Interviewer: The target is O-acetyl-ADP-ribose deacetylase from Flavobacteriales, and the binder is a nanobody.
Target sequence: MKIEVIQGDITKVEVDVIVNAANSSLLGGGGVDGAIHRAGGPKILEDCQKIRNRQGKCKTGEAVITTAGNLPAKKVIHTVGPVYNGGQRLEKEKELLANCYKNSLELAKENNFISIAFPNISTGIYKFPKELAAQIAIKTVKENAVLEKVIFVCFDDENYTVYKNYLEKE
Starting nanobody sequence: EVQLVESGGGLVQAGGSLRLSCAASGSISSFFWMGWYRQAPGKQRVVVASIFNDGTIFYSNSVKGRFTISRDNAKNTVYLQMNSLKPEDTAVYYCWLVRAGQDPYWGQGTQVTVSS

Structure prediction before any mutation:
């Protein structure tokens, strides 16, 4: 399994599956979520609404799959990262973040996909510490090596530097 | 914090028109995605129309050609012009705005009732 880190726009990455950092409503939001919906077009939100009709909200740590619309991917996997509440429930928050990666990889494998791109999950408005989030992301992906290629797509310099440093230590 | 106030709802006969307005307490030039959702009695809330900061506009198929979304940055207001109204358009209409790095802001809703 190959692990890559790039800095760029996840909506332009050519992979089988692009992962969206969604909120539990699945009705859209800011950051990468907004960028995915804008670039992918309305069919992504239409699929999200069908999922809500079937199951209700997407719980933290869970993952669901939709059309990719106009994105250069076969599907989008939406996963909901934990809100970091000052670390008061740190072990649970770490478990929930790990579940985002585990459940996304499981869905991708179940659909016979070979490549996946992850954004930075929970390190924006959800305030998960960037170094800890990167450790969990990289460890979880390595422990669940079920695809041929995993790309971590970092938007900002801080996340990119953190991921590069952790991957180089190995 | 941003507050949203919807107006323009009411009772109208089928075939009529209404214009919904959503006034924001702050500048809407900082929002990159805004729109209108509606919720009919006993149904889930669904998207009606949305507009991005780059001018990209999406409409649900049920309203395409009849409804027009627009924004006025000088007035910090988002509009929904609703023409050729049908009884199935009866719902509570919610304004919705997204700022970069923040969860969406929702209005309290305005009732639209279309009589046959």
């Amino acid at each position: 399994m190959k692990i890559e880190v790039i800095q760029g726009d996840i909506t332009k990455v050519e992979v089988d599956v692009i992962v969206n950092a969604a909120n539990s409503s699945l009705l859209g939001g800011g950051g990468v979520d907004g960028a995915i919906h804008r670039a992918g077009g309305p069919k992504i939100l239409e699929d999200c609404q069908k999922i809500r009709n079937r199951q209700g909200k997407c719980k933290t740590g869970e993952a669901v799959i939709t059309t990719a619309g106009n994105l250069p991917a076969k599907k989008v996997i939406h996963t909901v990262g934990p809100v970091y509440n000052g670390g008061q429930r740190l072990e649970k928050e770490k478990e929930l973040l790990a579940n985002c990666y585990k459940n996304s990889l499981e869905l991708a494998k179940e659909n016979n996909f070979i490549s996946i791109a992850f954004p930075n999950i929970s390190t924006g408005i959800y305030k998960f510490p960037k170094e800890l989030a990167a450790q969990i992301a990289i460890k979880t992906v390595k422990e669940n090596a079920v695809l041929e290629k995993v790309i971590f797509v970092c938007f900002d310099d801080e996340n990119y530097t953190v991921y590069k440093n952790y991957l180089e230590k190995e | 914090e941003v507050q949203l106030v919807e107006s323009g709802g009411g009772l109208v006969q089928a075939g009529g028109s209404l214009r919904l307005s959503c006034a924001a307490s702050g500048s809407i030039s900082s929002f990159f995605w805004m729109g209108w959702y509606r919720q009919a009695p006993g149904k889930q809330r669904v998207v009606v129309a949305s507009i991005f900061n780059d001018g990209t506009i999406f409409y649900s198929n049920s309203v395409k050609g009849r409804f027009t979304i627009s924004r006025d940055n000088a007035k910090n207001t988002v509009y929904l012009q609703m023409n050729s109204l049908k009884p199935e358009d009866t719902a509570v209409y919610y304004c919705w705005l997204v700022r970069a790095g923040q969860d969406p802001y929702w209005g309290q809703g305005t009732q639209v009732t279309v009589s046959s």
The structures here are computed models, and whether each change helps or hurts binding is likewise a computed prediction that no measurement has confirmed.
Take Trp96Phe first, in CDR3, numbering straight along the chain. Compare the variant with the parent, here the starting design: which is predicted to bind the target more tightly?

Designer: The parent, by a plain margin. Its Trp96 only grazes the target's Leu27 and Gly28. With Phe96 the model offers no placement of the complex to trust, so the new contacts can't be read. Phenylalanine is also aromatic but smaller, and the lost bulk may matter here.

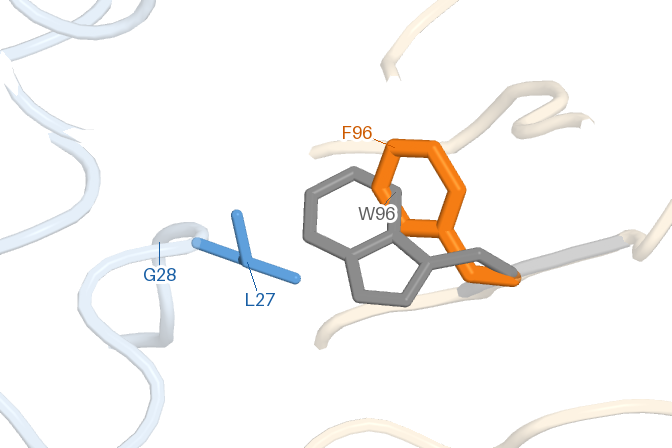
Trp96Phe laid onto the earlier design's pose, with the old side chain in gray, the new one in orange and the target's Leu27 and Gly28 in blue. Here and below, any dashes link polar atoms that lie close in one sampled model; a bond that most other predictions lack is treated as absent in the text.

Interviewer: Next is Phe52Trp, in CDR2. Is there any predicted binding penalty?

Designer: Yes, a plain one, so the parent stays. Phe52 lies against the target's Arg38, on a helix. The tryptophan variant has no reliable modelled pose. A likely reason is size: tryptophan is larger, and this spot may have little room to spare.

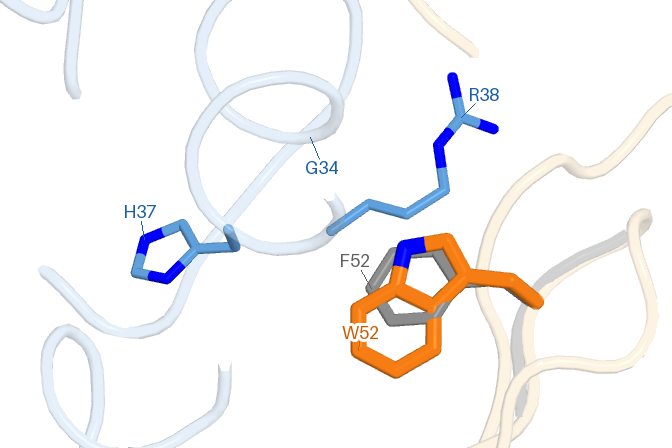
Phe52Trp laid onto the earlier design's pose, near the target's Gly34, His37 and Arg38.

Interviewer: Now Gly101Val, in CDR3. In terms of predicted binding, is it an improvement or a regression?

Designer: An improvement, and a plain one. Gly101 makes only light contact with the target's Gly31 and Ile125. Val101 settles firmly against Ile125. Glycine has no side chain to offer, so the gain probably comes from placing one nonpolar group against another. Val101 is carried forward in the new parent.

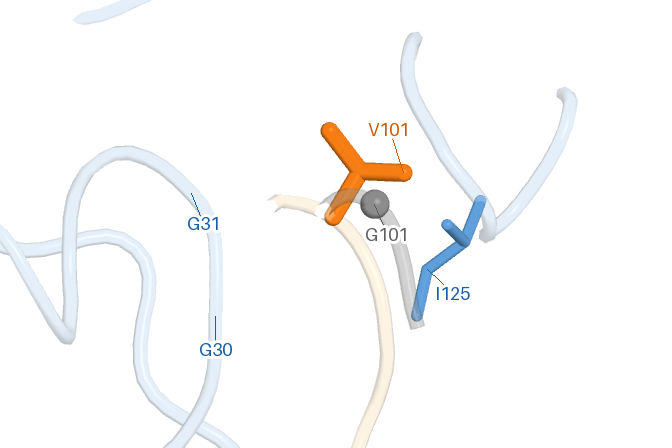
Gly101Val beside the target's Gly30, Gly31 and Ile125.

Interviewer: With Val101 in place, rate Val98Tyr, also in CDR3, as a modification to the binder's predicted binding.

Designer: Harmful, most likely, and by a large margin. Val98 rests on the target's Gly29, in a glycine-rich loop. Once tyrosine replaces it, the model no longer settles on a dependable pose. Tyrosine is much bulkier than valine and carries a polar hydroxyl, so it may simply be too big for this place. The parent is unchanged.

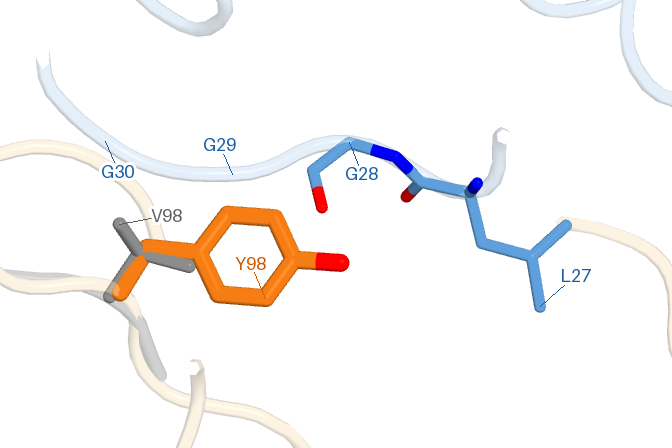
Val98Tyr laid onto the earlier design's pose, near the target's Leu27, Gly28, Gly29 and Gly30.

Interviewer: Pro104Glu is further along CDR3. Does it push the predicted affinity up or down?

Designer: Down, and a long way. Pro104 has no steady contact with the target in this parent, so there is no obvious contact to lose. The variant's pose is too uncertain to interpret. Glutamate swaps a compact, nonpolar residue for a longer, negatively charged one, which may be what the site resists, but the contacts don't settle it. The parent stays.

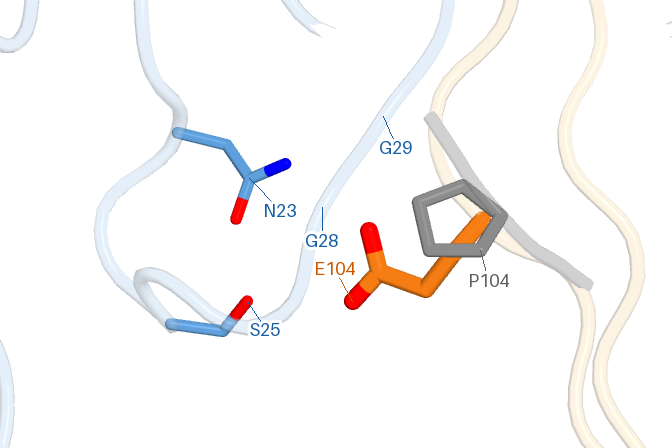
Pro104Glu laid onto the earlier design's pose, near the target's Asn23, Ser25, Gly28 and Gly29.

Interviewer: Moving to CDR1, compare the Trp33Glu variant with the parent: which is predicted to bind more tightly?

Designer: The parent, by far. Trp33 packs against the target's Gly28, His37 and Leu45, bridging a loop and a helix. With Glu33 there is no pose worth reading. Glutamate is charged and has no aromatic ring, so it is a poor substitute for a broad, mostly nonpolar surface. Trp33 remains.

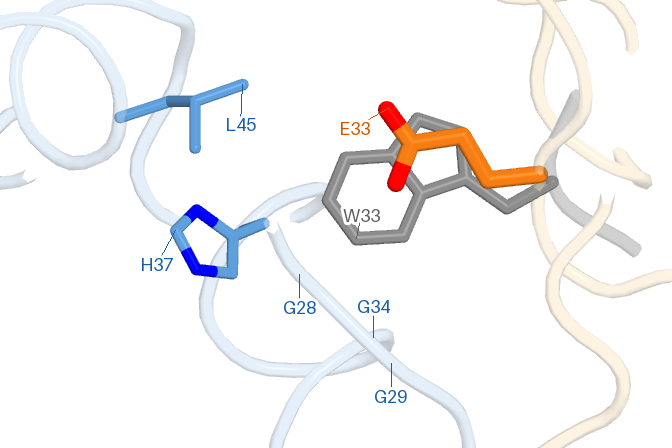
Trp33Glu laid onto the earlier design's pose, near the target's Gly28, Gly29, Gly34, His37 and Leu45.

Interviewer: Back in CDR3, any predicted binding penalty from Gln102Gly?

Designer: None; it's a bonus, and a large one. Gln102 has no steady contact with the target, and Gly102 only brushes Asn23 and Ser25. Contacts that faint don't account for the size of the gain. One possibility is that glycine, with no side chain, lets the loop settle more favorably. Gly102 joins Val101 in the new parent.

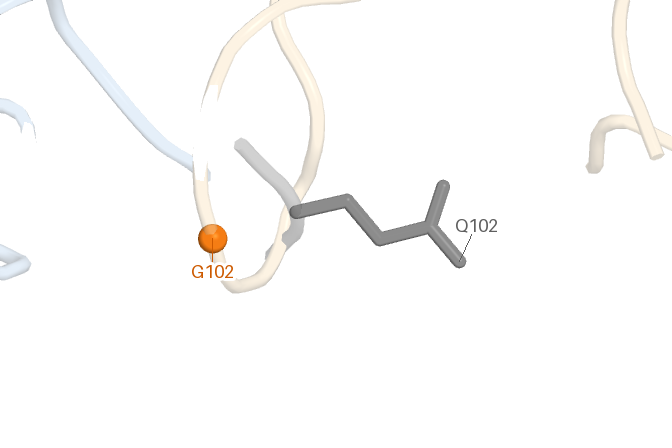
Gln102Gly, with the old binder laid onto the new pose; no target residue is close enough to be drawn.

Interviewer: Ala100Gly puts another glycine nearby. Is it predicted to be an improvement or a regression?

Designer: A regression, and a large one. Ala100 lightly touches the target's Asn23, Gly29, Gly30 and Ile125, while Gly100 forms a backbone-to-backbone hydrogen bond with Gly31. Elsewhere, the binder's Tyr37 gains packing on Leu27 and a hydrogen bond to its backbone. Against that, Val101 loses Tyr126, Asp103 loses its salt bridge with Lys57, and Pro104 loses Leu27. The new contacts apparently don't make up for the lost ones. Ala100 stays.

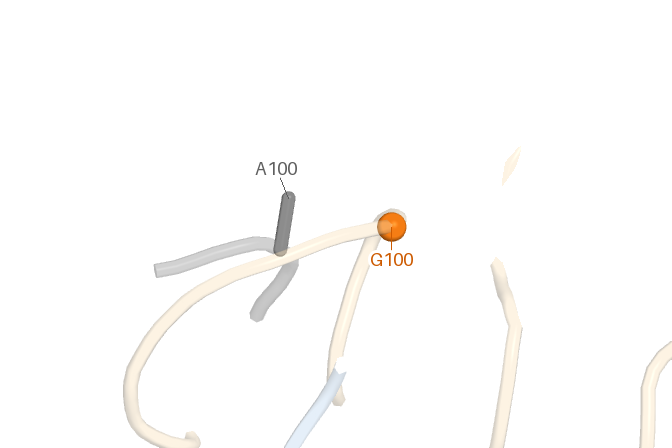
Ala100Gly, with the old binder laid onto the new pose; no target residue is close enough to be drawn.

Interviewer: Rate Pro104Arg as a modification to the binder's predicted binding.

Designer: Harmful, most likely, and strongly so. In this parent Pro104 packs on the target's Leu27. Arg104 instead hydrogen-bonds to Asn23 and to the backbone of Gly28. Trp33 also gains Gly34, and Tyr37 trades Gln49 for Leu27. But Val101 lets go of both Ile125 and Tyr126. Like glutamate, arginine is long and charged where proline is compact and nonpolar, and its new hydrogen bonds don't seem to repay the packing lost. The parent holds.

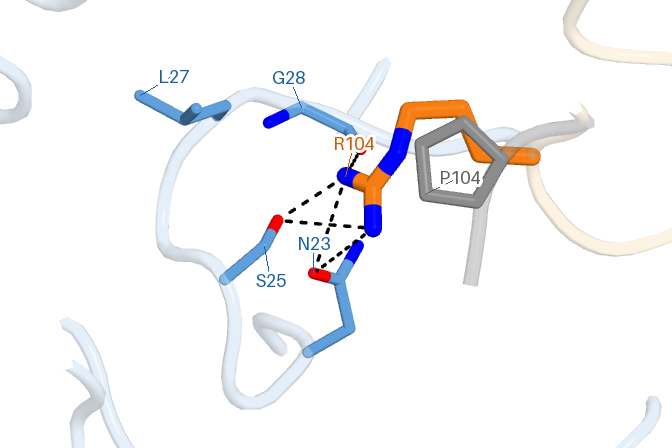
Pro104Arg, with the old binder laid onto the new pose, near the target's Asn23, Ser25, Leu27 and Gly28.

Interviewer: Phe52Leu returns to CDR2. Up or down for the predicted affinity?

Designer: Down, by a large margin. Phe52 now packs on both His37 and Arg38 of the target. The leucine variant yields no trustworthy pose. Leucine is nonpolar too, but it is smaller and lacks the ring, so being nonpolar is probably not enough here. Phe52 is kept.

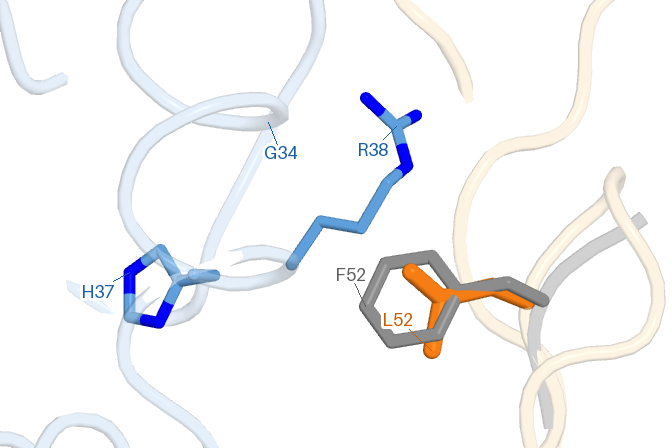
Phe52Leu near the target's Gly34, His37 and Arg38.

Interviewer: Compare the Arg99Lys variant, in CDR3, with the parent: which is predicted to bind more tightly?

Designer: The parent, plainly. Arg99 makes light contact with the target's Asn23, Gly28, Gly29 and Gly30; Lys99 keeps only Gly29 and Gly30. Ala100 gains a backbone-to-backbone hydrogen bond with Gly30, yet the prediction still falls. The positive charge is retained, so charge alone doesn't explain Arg99's value. The contacts are too slight to say more.

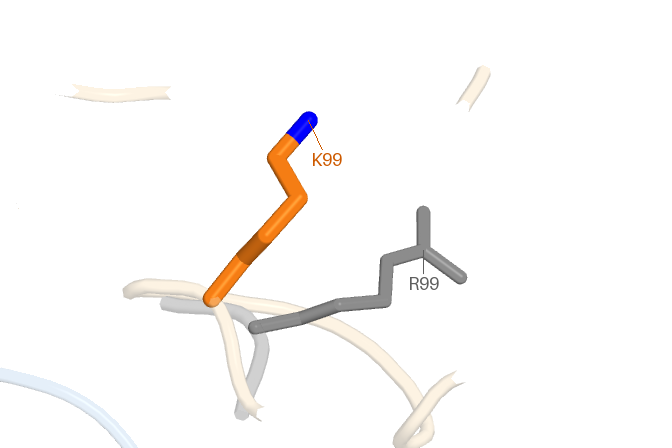
Arg99Lys in CDR3; no target residue is close enough to be drawn.

Interviewer: Phe52Tyr keeps the ring at position 52. Any predicted binding penalty?

Designer: Yes, a large one. Phe52 packs on His37 and Arg38, and with Tyr52 the modelled pose is again unreliable. Tyrosine is phenylalanine plus a polar hydroxyl, so even that small addition appears unwelcome. The parent keeps Phe52.

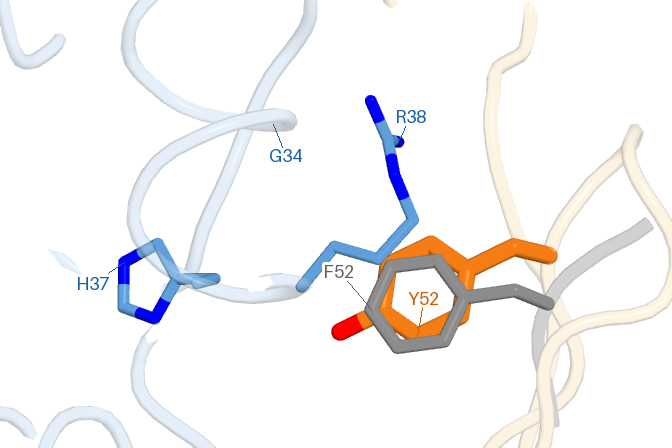
Phe52Tyr near the target's Gly34, His37 and Arg38.

Interviewer: Gly102Ala adds the smallest of side chains to the new glycine. Is it predicted to be an improvement or a regression?

Designer: A regression, of plain size. Gly102 brushes the target's Asn23 and Ser25, and Ala102 touches only Asn23. That is a minor change in contact, so the cause may lie in the loop itself, where even a methyl group could limit its freedom. Gly102 stays.

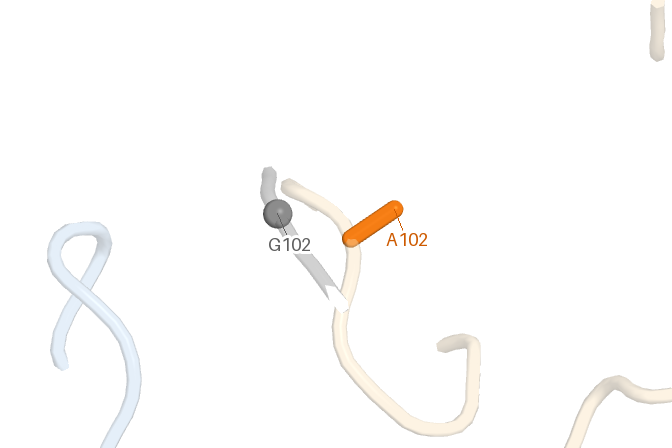
Gly102Ala in CDR3; no target residue is close enough to be drawn.

Interviewer: Rate Phe32Tyr, in CDR1, for predicted binding.

Designer: Neutral, most likely. Phe32 packs on the target's Gly34, and so does Tyr32. The ring is kept, and the added hydroxyl seems neither to help nor to hurt. With no predicted gain, the parent keeps Phe32.

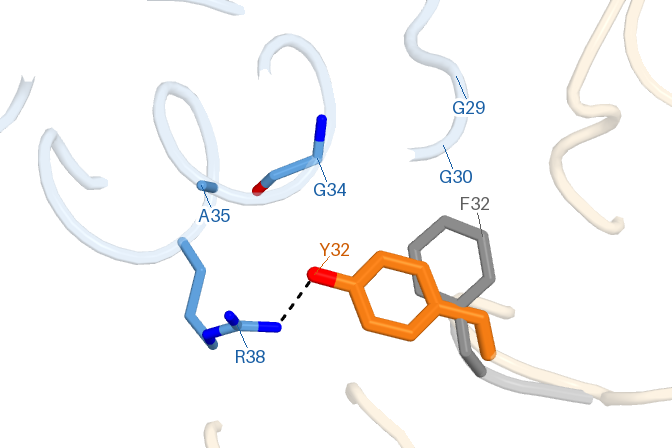
Phe32Tyr near the target's Gly29, Gly30, Gly34, Ala35 and Arg38.

Interviewer: Gly102Ser puts a small polar side chain at 102. Up or down?

Designer: Down, and far down, according to the prediction. Ser102 touches Asn23 lightly but no longer Ser25, and the neighboring Val101 loses its packing on Tyr126. As with alanine, a side chain here may cost the loop some freedom. The parent is unchanged.

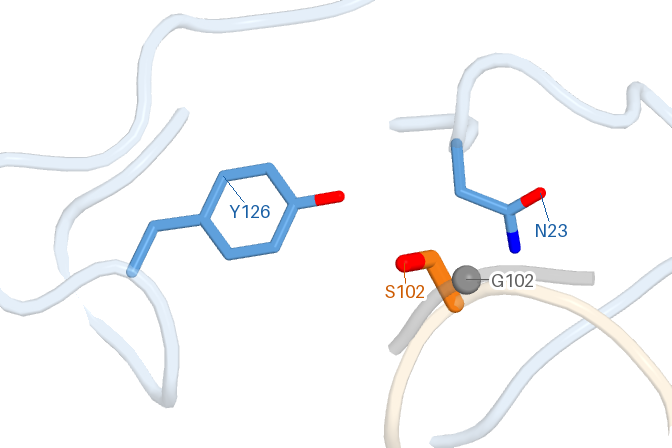
Gly102Ser near the target's Asn23 and Tyr126.

Interviewer: Compare the Trp33Tyr variant with the parent: which is predicted to bind more tightly?

Designer: The parent, by a wide margin. Trp33 packs on the target's His37 and Leu45. Tyr33 makes only faint contact with Leu27, Gly28, Gly29 and His37, and loses Leu45. A new backbone-to-backbone hydrogen bond between Ala100 and Gly30 doesn't rescue it. Tyrosine is aromatic but smaller, so tryptophan's full size probably counts.

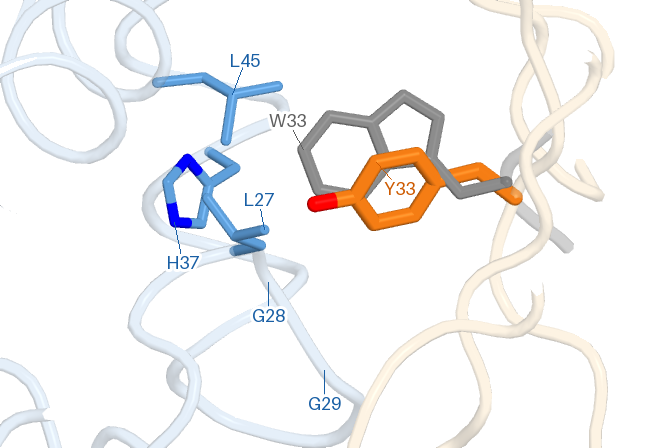
Trp33Tyr near the target's Leu27, Gly28, Gly29, His37 and Leu45.

Interviewer: Asp103Tyr replaces a charged residue in CDR3. Any predicted binding penalty?

Designer: None; it's a bonus, of plain size. Asp103 packs on the target's Ser25 and forms salt bridges with Arg52 and Lys57, all of which are given up. Tyr103 packs on Ile125 and Tyr126 instead, and the whole pose shifts. Trp33 trades Leu45 for Gly34, Tyr37 leaves Gln49 to pack on Leu27 and hydrogen-bond to its backbone, and Val101 loses Tyr126. A large aromatic side chain probably suits Ile125 and Tyr126 well, though the shift makes it hard to credit any one contact. Tyr103 joins Val101 and Gly102 in the parent.

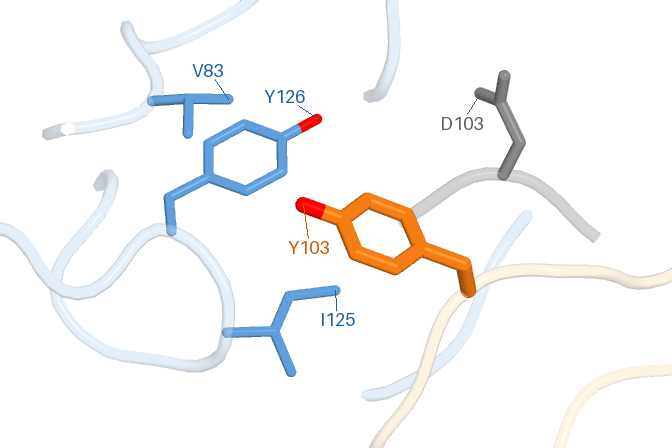
Asp103Tyr, with the old binder laid onto the new pose, near the target's Val83, Ile125 and Tyr126.

Interviewer: Phe52Leu can be asked again in this shifted parent. Is it predicted to be an improvement or a regression?

Designer: A regression, and again a large one. Phe52 packs on Arg38 here, and the leucine variant once more lacks a credible pose. The smaller side chain without a ring fares no better in the new setting, so Phe52 stays.

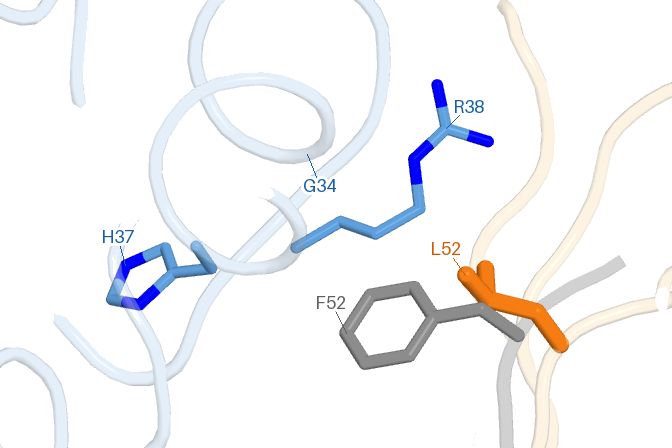
Phe52Leu laid onto the earlier design's pose, near the target's Gly34, His37 and Arg38.

Interviewer: Which design stands as the overall best, then?

Designer: The parent carrying Gly101Val, Gln102Gly and Asp103Tyr, predicted to bind far better than the starting design, with a confident modelled interface.
Final nanobody sequence: EVQLVESGGGLVQAGGSLRLSCAASGSISSFFWMGWYRQAPGKQRVVVASIFNDGTIFYSNSVKGRFTISRDNAKNTVYLQMNSLKPEDTAVYYCWLVRAVGYPYWGQGTQVTVSS

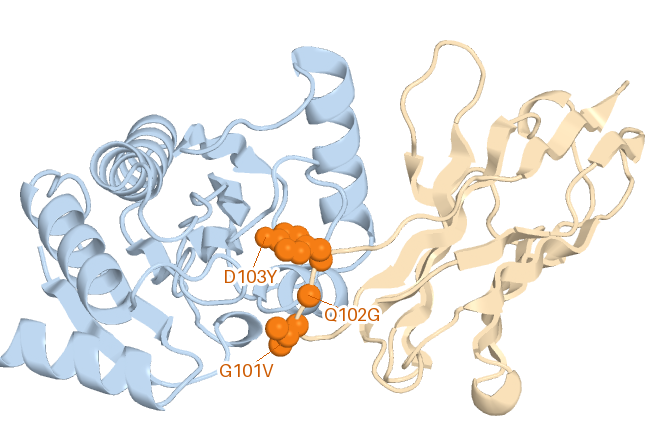
The whole final complex, with the target in pale blue, the binder in pale orange and the side chains that differ from the start as orange spheres.

Interviewer: What does this target want from a binder?

Designer: The predictions favor large aromatic side chains over its helices, and a compact, well-fitted CDR3 over its glycine-rich loop.

Position 33 favors tryptophan, which reaches Gly28, Gly34 and His37 in the final model; tyrosine and glutamate both fare far worse. Position 52 favors phenylalanine specifically, against Arg38: tryptophan, tyrosine and leucine all lose. Position 32 is more forgiving, with phenylalanine and tyrosine about equal.

In CDR3, the predictions favor keeping Trp96 over phenylalanine, Val98 over tyrosine, Ala100 over glycine and Arg99 over lysine, although Arg99's contacts are slight. Position 102 favors glycine over glutamine, alanine and serine, perhaps for the loop's sake rather than for contact. Position 104 favors proline over either charge tried.

Tyr103 covers Ile125 and Tyr126. Val101 helps when it first appears, but it is not among the final model's main contacts, and its value beside Tyr103 isn't tested separately. Losing Asp103's salt bridges for that aromatic packing is predicted to pay off, so a salt bridge isn't always worth protecting.

Other modelled contacts look useful but are untested: Phe58 on Arg38, Gly41 and Pro42, Val47 on Leu45, and Asp54 in a salt bridge with Arg38.

What to avoid, on these predictions, is charge at 33 or 104, bulk at 98, any side chain yet tried at 102, and any substitute yet tried for Phe52.